The target was RPABC3 from the grass family (Poaceae), a subunit shared by DNA-directed RNA polymerases I, II and III. Its binding site combined a stretch of β-sheet with a short helix and neighbouring loops.

Target sequence: MAEHLFKDKFKVTRLDPDGKKFDKVTRIEATSENEMYMQLDVATEVYAMKLGDTFNMVLALTLNLDGSTDAGYYTQAGRKTLADDYDYIMHGKLYKISEDSTKDSNGNSSTKVEIYASFGGLLMILRGDPSCAAGFQLDQRLFLLIKKP

Starting minibinder, 67 residues: MRYFIVLIIYKVAGGRIFIDVDLVEVFETVDLEDFERKVARARRRGEDYVRKNPGYRYILFVYEEPN

Modelled complex:
């Protein structure tokens, strides 16, 4: 089985939350039952995303099913890969990992991690518990894979 | 007024969509000739990629964002 950097199921809660920026691209906002929050630019001209849709999302270092390293591009056309189980695949780079810490009036701290990736300019923000950042590294190349159930 | 030139290069294989290369170029004010040159450059990039990589297609569009 292929190793995933991240896997969760999301439900779209808003479309273009900051207003429409791109005609053929939609920024989705989505949440999971695991208290994950994400925003993602999706090429909706070719892959529809609507309010209330649920989807599975995976982040992976390689599409190879044996876990071997690849060049970070879609190669091996016609071979079975991780992508065979998904509808929509993008390749990009993780460019920022940050922490957002807050304190309540009693001095108690709450920390969330934010993971930023760019798929050639289509952006992702993934926010959640710091444990979700295990395995992510700055400047790491990765694939984003989406499937609607 | 901000302008965006967006180039999305993708492949559809077995009903799956692969986004391989995308470009977002942002600029505020340009003359018409410079704007047309930038659009033409993005279009050539898309056409060259599709020529060299069978099965790929591209979408090119321009978007305006009011201040």
């Amino acid at each position: 089985m292929a190793e995933h950097l991240f896997k969760d199921k999301f439900k779209v809660t808003r479309l273009d939350p900051d207003g429409k920026k791109f005609d053929k691209v939609t920024r989705i906002e989505a949440t999971s039952e695991n208290e994950m929050y994400m925003q993602l630019d999706v090429a909706t001209e070719v892959y529809a995303m609507k309010l209330g849709d649920t989807f599975n999302m995976v982040l992976a270092l390689t599409l190879n099913l044996d876990g071997s390293t690849d060049a970070g591009y879609y190669t091996q056309a016609g071979r079975k890969t991780l992508a065979d189980d998904y509808d929509y695949i993008m390749h990009g780079k993780l460019y920022k990992i940050s922490e957002d810490s807050t304190k309540d009036s009693n001095g108690n701290s709450s920390t969330k991690v934010e993971i930023y990736a760019s798929f050639g300019g289509l952006l992702m923000i993934l926010r959640g518990d710091p444990s979700c950042a295990a395995g992510f590294q700055l400047d790491q190349r990765l694939f984003l894979l989406i499937k609607k159930p | 007024m901000r302008y965006f030139i967006v180039l999305i290069i993708y492949k559809v294989a077995g009903g799956r969509i692969f986004i391989d290369v995308d470009l977002v170029e942002v600029f505020e004010t340009v003359d018409l000739e410079d704007f047309e040159r930038k659009v033409a450059r993005a279009r050539r990039r898309g056409e060259d990629y599709v020529r060299k990589n069978p099965g790929y297609r591209y979408i090119l569009f321009v978007y305006e964002e009011p201040n």

All structures were predicted and all binding outcomes were computed from their interfaces, so nothing here was measured. At the start, the binder's second strand paired with target D87 and I89 through backbone hydrogen bonds, while its first and fourth strands lay against the target loop around F22.

The first step, I5M, was predicted to be neutral. Binder I5, in the first strand, had no consistent contact with the target, and the methionine variant could not be placed reliably enough to interpret. The starting design remained the running best.

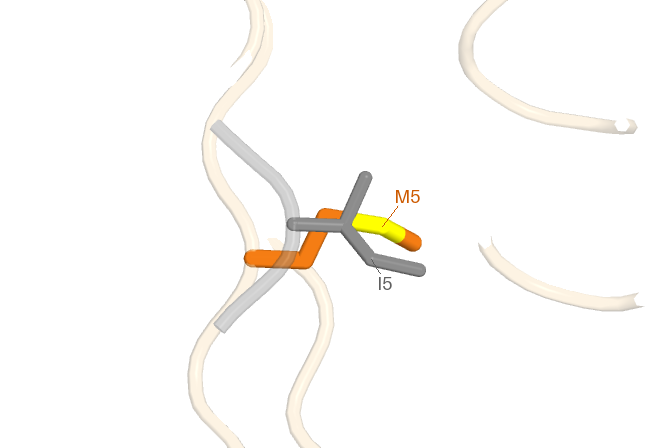
Binder edit I5M, with the old side chain gray and the new one orange; target residues, otherwise blue, are too distant to appear. Dashes in these pictures mark polar contacts in a single prediction; the discussion ignores those that don't recur across predictions.

V21E, in the loop after the binder's second strand, was predicted to boost binding greatly. The valine had made no lasting contact, whereas the glutamate formed a backbone hydrogen bond with target H91, rested against G92 and F119, and made a salt bridge with R141. Binder I19 and D20 also gained hydrogen bonds to target H91, and binder I8 reached target L122, while contacts with target Y47 and Y74 were lost. A polar residue here apparently favored a pose with longer strand pairing. This variant became the running best.

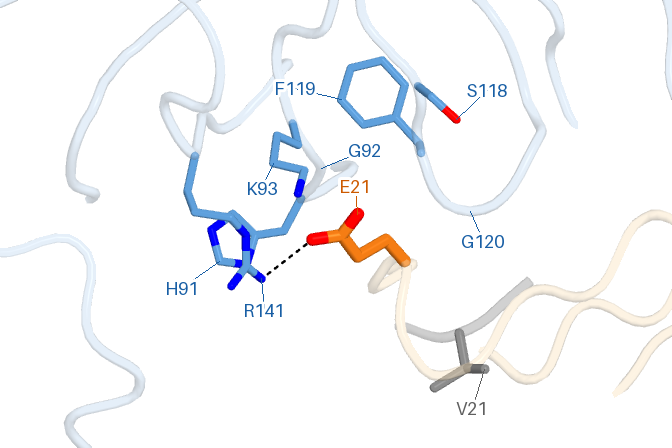
V21E near target H91, G92, F119 and R141, with the old binder laid onto the new pose.

Editing that position again, with E21N, left the ranking about the same. Asparagine kept the backbone bond to target H91 and the contacts with G92 and F119 but lacked the salt bridge to R141, suggesting that the charge pair was not the main source of the previous gain. E21 was retained.

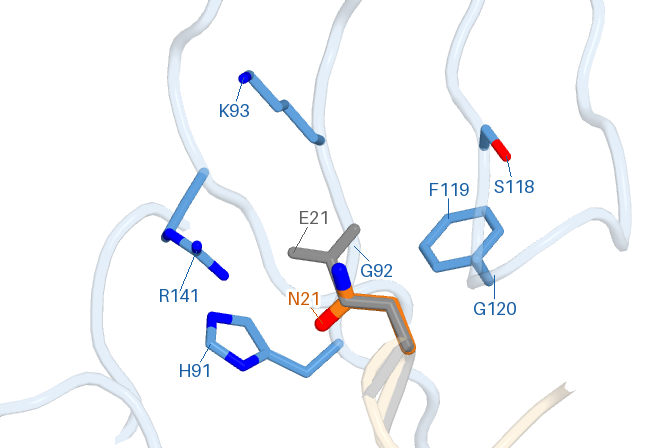
E21N beside target H91, G92, F119 and R141.

The combination of R2E, F4D and V6L in the first strand gave a far poorer predicted binder and was not kept. Binder position 2 stayed out of contact, D4 formed a salt bridge with target K21 while still touching F22, and binder L6 reached target F22 and V25. Elsewhere, binder V26 lost target G121, and binder E65 lost a salt bridge to target K20. Trading an aromatic ring for a carboxylate beside target F22 may have been costly, but the edits were not separated.

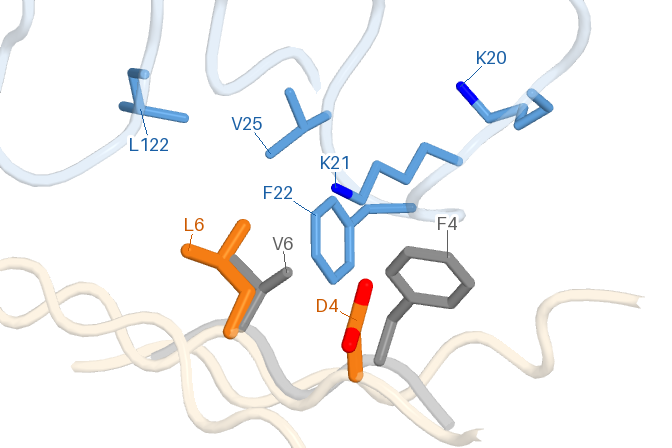
F4D and V6L with target K20, K21, F22 and V25.

R16Q, I17K and D22Q together were predicted to be strongly deleterious. In the running best, binder R16 hydrogen-bonded to the backbone of target A83, D84 and Y86, binder I17 paired with the target strand and leaned on its Y88, and binder D22 had no regular partner. The variant's placement was too uncertain to show which contacts survived, and it was set aside.

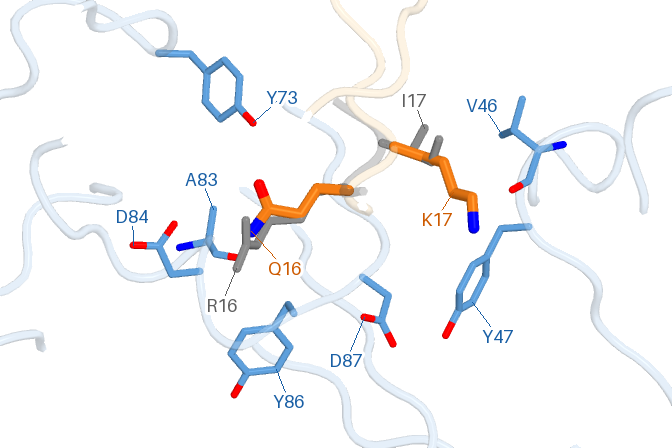
R16Q and I17K among target V46, Y47, A83, D84, Y86 and D87.

With Y63S, in the fourth strand, the design was predicted to bind better. The tyrosine had rested on target F22, while the serine hydrogen-bonded to the backbone of target K21. Binder F4 gained contact with target K21 and binder V6 with target F22, although binder E65 lost its salt bridge to target K20. The smaller side chain may have let the target loop settle closer to the sheet. The edit was carried forward alongside V21E.

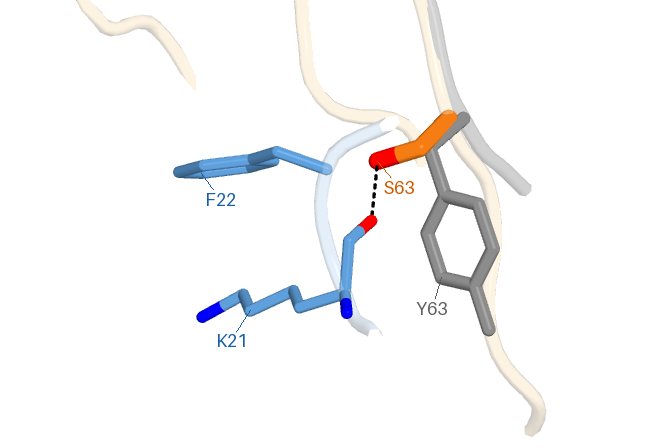
Y63S next to target K21 and F22.

I5M, repeated on this new background, was again predicted to be neutral. Neither side chain engaged the target consistently, as expected of a position outside the interface, and the isoleucine stayed.

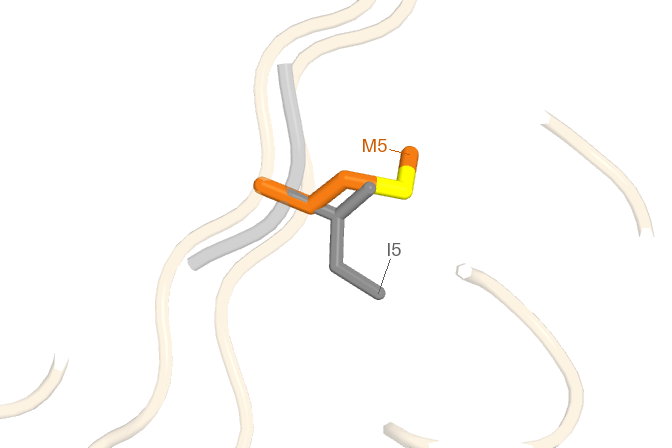
I5M, with no target residue near enough to be drawn.

A step combining F4W, Y10Q and F61I ranked far worse than the running best. Binder W4 still touched target F22 but no longer K21, and binder Q10 gave up the tyrosine's contact with target V46. Binder I61 met the same target residues as the phenylalanine, namely F22, K24 and V25. Poorer packing along the first strand was a plausible cause, though no single edit could be blamed, and none was kept.

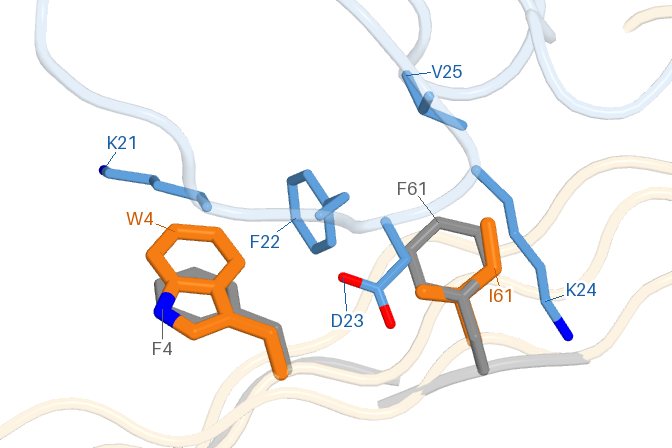
F61I and F4W along target residues K21 to V25.

R16M alone was predicted to diminish binding sharply. The arginine's hydrogen bonds to the backbone of target A83, D84 and Y86 gave way to packing against D87 and I89. Its binder neighbour F18 also shifted from target A83 to H91 and F143. A methionine side chain cannot donate hydrogen bonds to carbonyl oxygens, so the edit probably removed an anchor on which this particular design relied. R16 was retained.

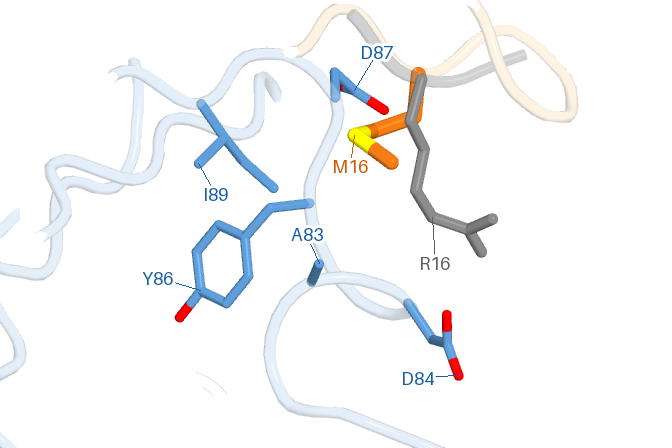
R16M with target A83, D84, Y86, D87 and I89.

At the adjacent position, I17E also produced a far poorer predicted binder. Backbone pairing with target D87 and I89 survived, but the side chain touched target V46 in place of Y88. Binder R16 exchanged its bonds to the backbone of target A83 and D84 for a salt bridge with D84, and binder I8 lost target L122. The likely penalty was a charge in a nonpolar patch that had suited isoleucine. The running best was unchanged.

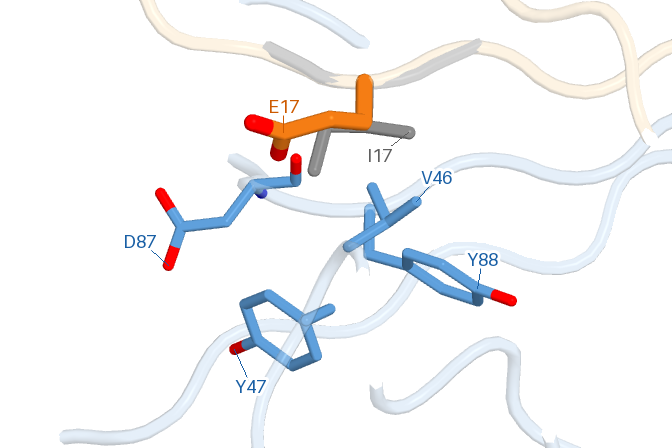
I17E among target V46, Y47, D87 and Y88.

I19P was predicted to be strongly deleterious and was discarded. Binder I19 had nestled against target Y88 and M90 while its backbone paired with I89 and H91. No dependable pose emerged for the variant, but proline lacks an amide hydrogen and fits poorly within β-strands, so disrupted pairing was a reasonable inference.

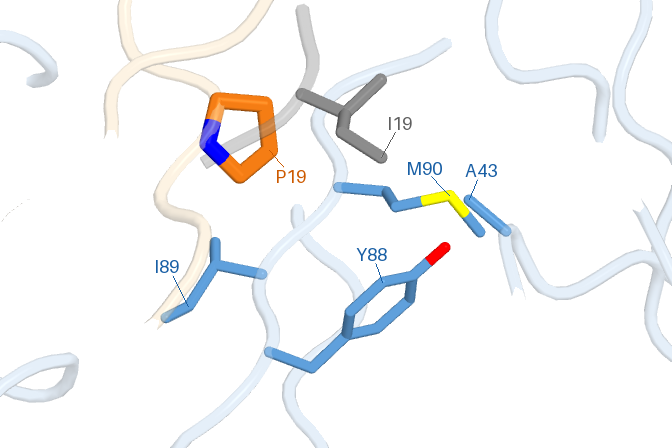
I19P near target A43, Y88, I89 and M90, with the variant laid onto the earlier design's pose.

The variant carrying F4Q, E21D and V26L was predicted to bind worse. Binder D21 preserved the glutamate's contacts, including the salt bridge with target R141. Binder Q4 bonded to the backbone of target K21 and still touched F22, while binder L26, in the third strand, met target F22 and L122 instead of G121. Around them, binder I8 lost target L122, and binder F61 lost target F22 and V25 while gaining D23. This rearranged packing may have mattered more than the shorter acid, but the step could not establish that. The edits were dropped.

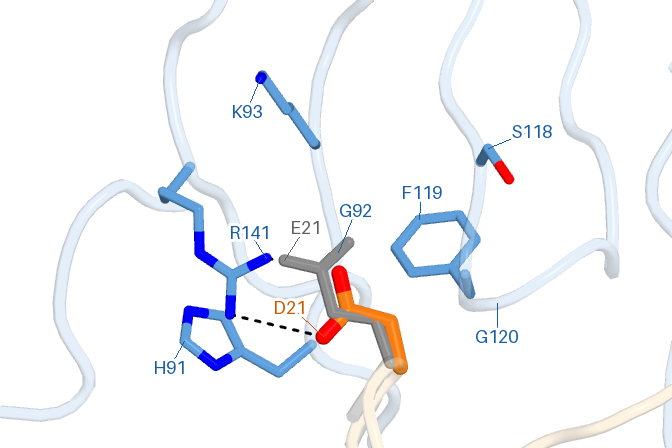
E21D beside target H91, G92, F119 and R141.

F61D, V62T and S63A, consecutive edits in the fourth strand, were together predicted to be beneficial. Binder D61 stayed against target F22 and K24 and added hydrogen bonds to the backbone of target D23 and K24, despite the like charge of D23. Binder A63 traded the serine's hydrogen bond for close contact with target K21 and F22, and binder T62 remained outside the interface. In addition, the backbone of binder L60 bonded to target K24, and binder E65 formed a salt bridge with target K21. Better polar complementarity to the loop may have explained the gain, which belonged to the edits as a group. All three entered the running best.

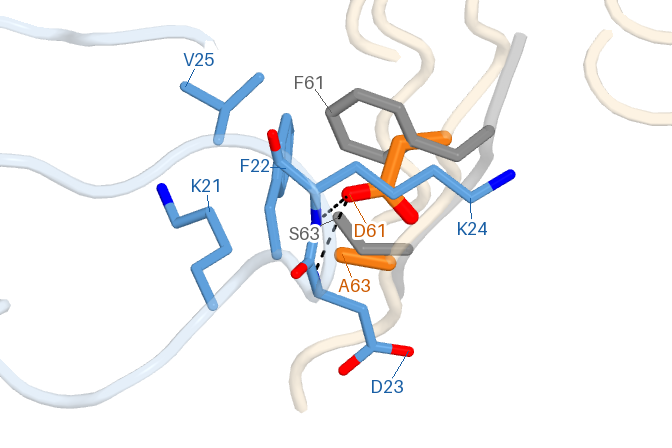
F61D and S63A along target residues K21 to V25.

D61N then made little difference to predicted binding. Asparagine kept the hydrogen bonds to the backbone of target D23 and K24 and removed the like-charge pairing. Binder I59 gained target V46, while binder L60 lost its bond to target K24. Hydrogen bonding thus seemed more relevant here than charge, and D61 stayed.

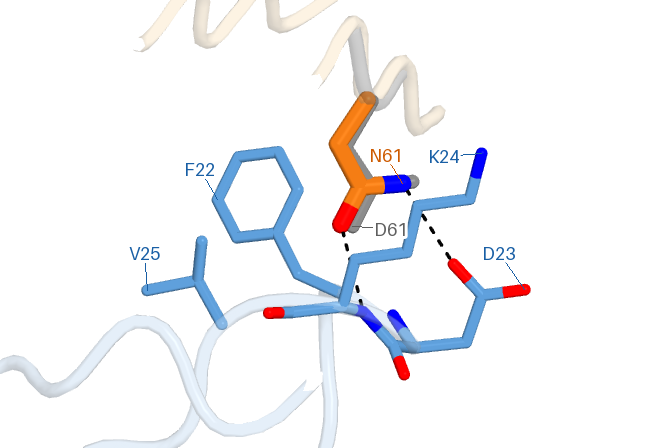
D61N with target F22, D23, K24 and V25.

When R16M was applied to this running best, it was predicted to be neutral. The hydrogen bonds to the target backbone disappeared as before, and the methionine lay against target A83 and I89, but this time binder F18 kept its contacts. A firmer hold on the target's F22 loop may have made the arginine dispensable, although the contacts did not settle why the outcomes differed so much. The edit was not adopted.

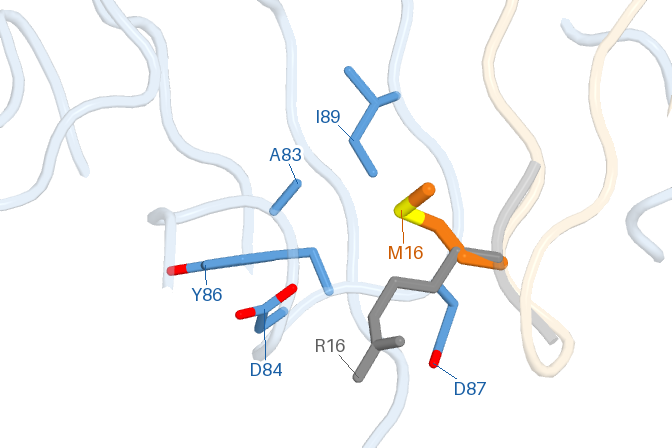
R16M beside target A83, D84, Y86, D87 and I89.

V6A ranked about level with the running best and did not replace it. Even alanine reached target F22, and binder D61 gained a hydrogen bond to the backbone of target V25, so little bulk seemed necessary at this position.

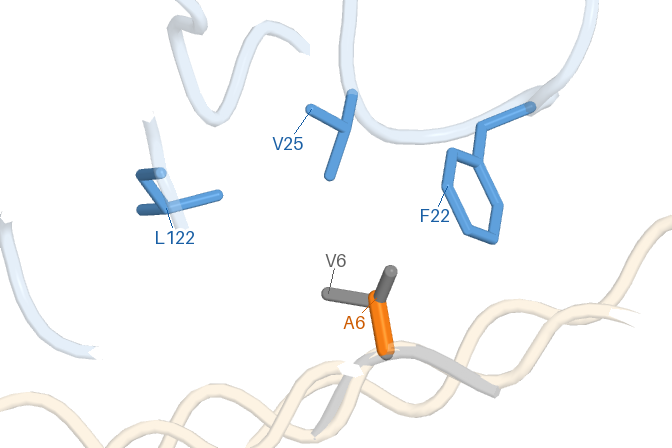
V6A near target F22, V25 and L122.

Enlarging the same residue, with V6I, was likewise predicted to be neutral. Isoleucine touched target V25 as well as F22, and binder I59 gained target V46, but binder E65 lost its salt bridge with target K21. The position appeared to tolerate aliphatic side chains of several sizes, and the valine remained.

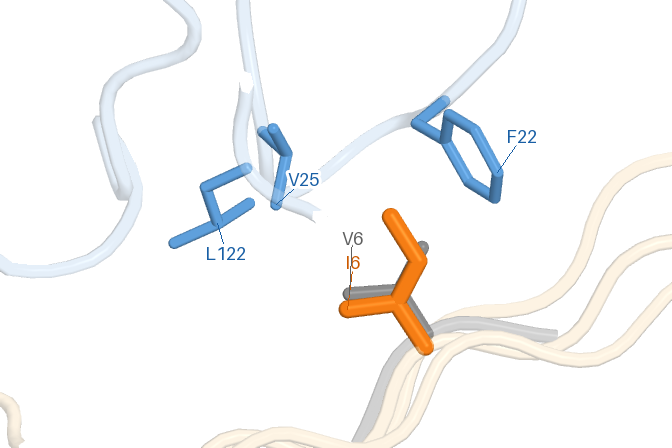
V6I near target F22, V25 and L122.

The best design overall differed from the start by V21E, F61D, V62T and Y63A. It ranked far better than the starting design, and its interface was predicted with confidence.

Final sequence: MRYFIVLIIYKVAGGRIFIDEDLVEVFETVDLEDFERKVARARRRGEDYVRKNPGYRYILDTAEEPN

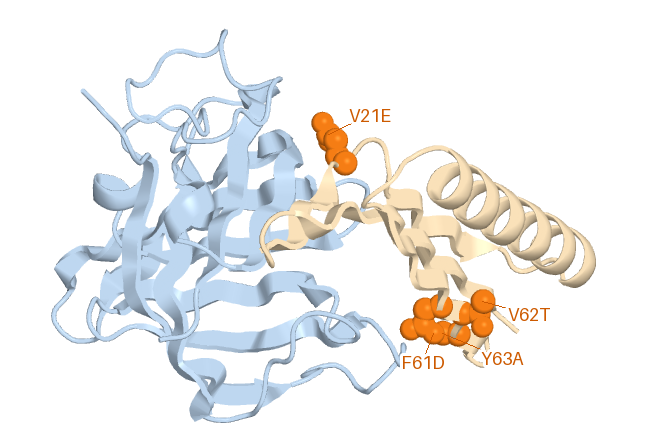
The whole final complex, with the target pale blue, the binder pale orange and the side chains that differ from the start as orange spheres.

Above all, the predictions favored a binder that extended the target's sheet, pairing binder positions 17, 19 and 21 with target D87, I89 and H91. Hydrophobic, strand-forming residues suited positions 17 and 19, against target Y88 and M90, whereas glutamate at 17 and proline at 19 were choices to avoid. Position 21 favored a polar residue, with asparagine serving about as well as glutamate. Arginine was the safer choice at 16, since methionine was tolerated in only one of two backgrounds.

Against the target loop from K21 to V25, the predictions favored a small residue at binder position 63 and, in the company of T62 and A63, a short hydrogen-bond acceptor such as aspartate or asparagine at 61. Binder position 6 accepted alanine, valine or isoleucine, and position 5 mattered little. Binder F4 and Y10, which covered target F22 and V46, were best left in place: every variant that replaced either ranked worse, although each also carried other edits.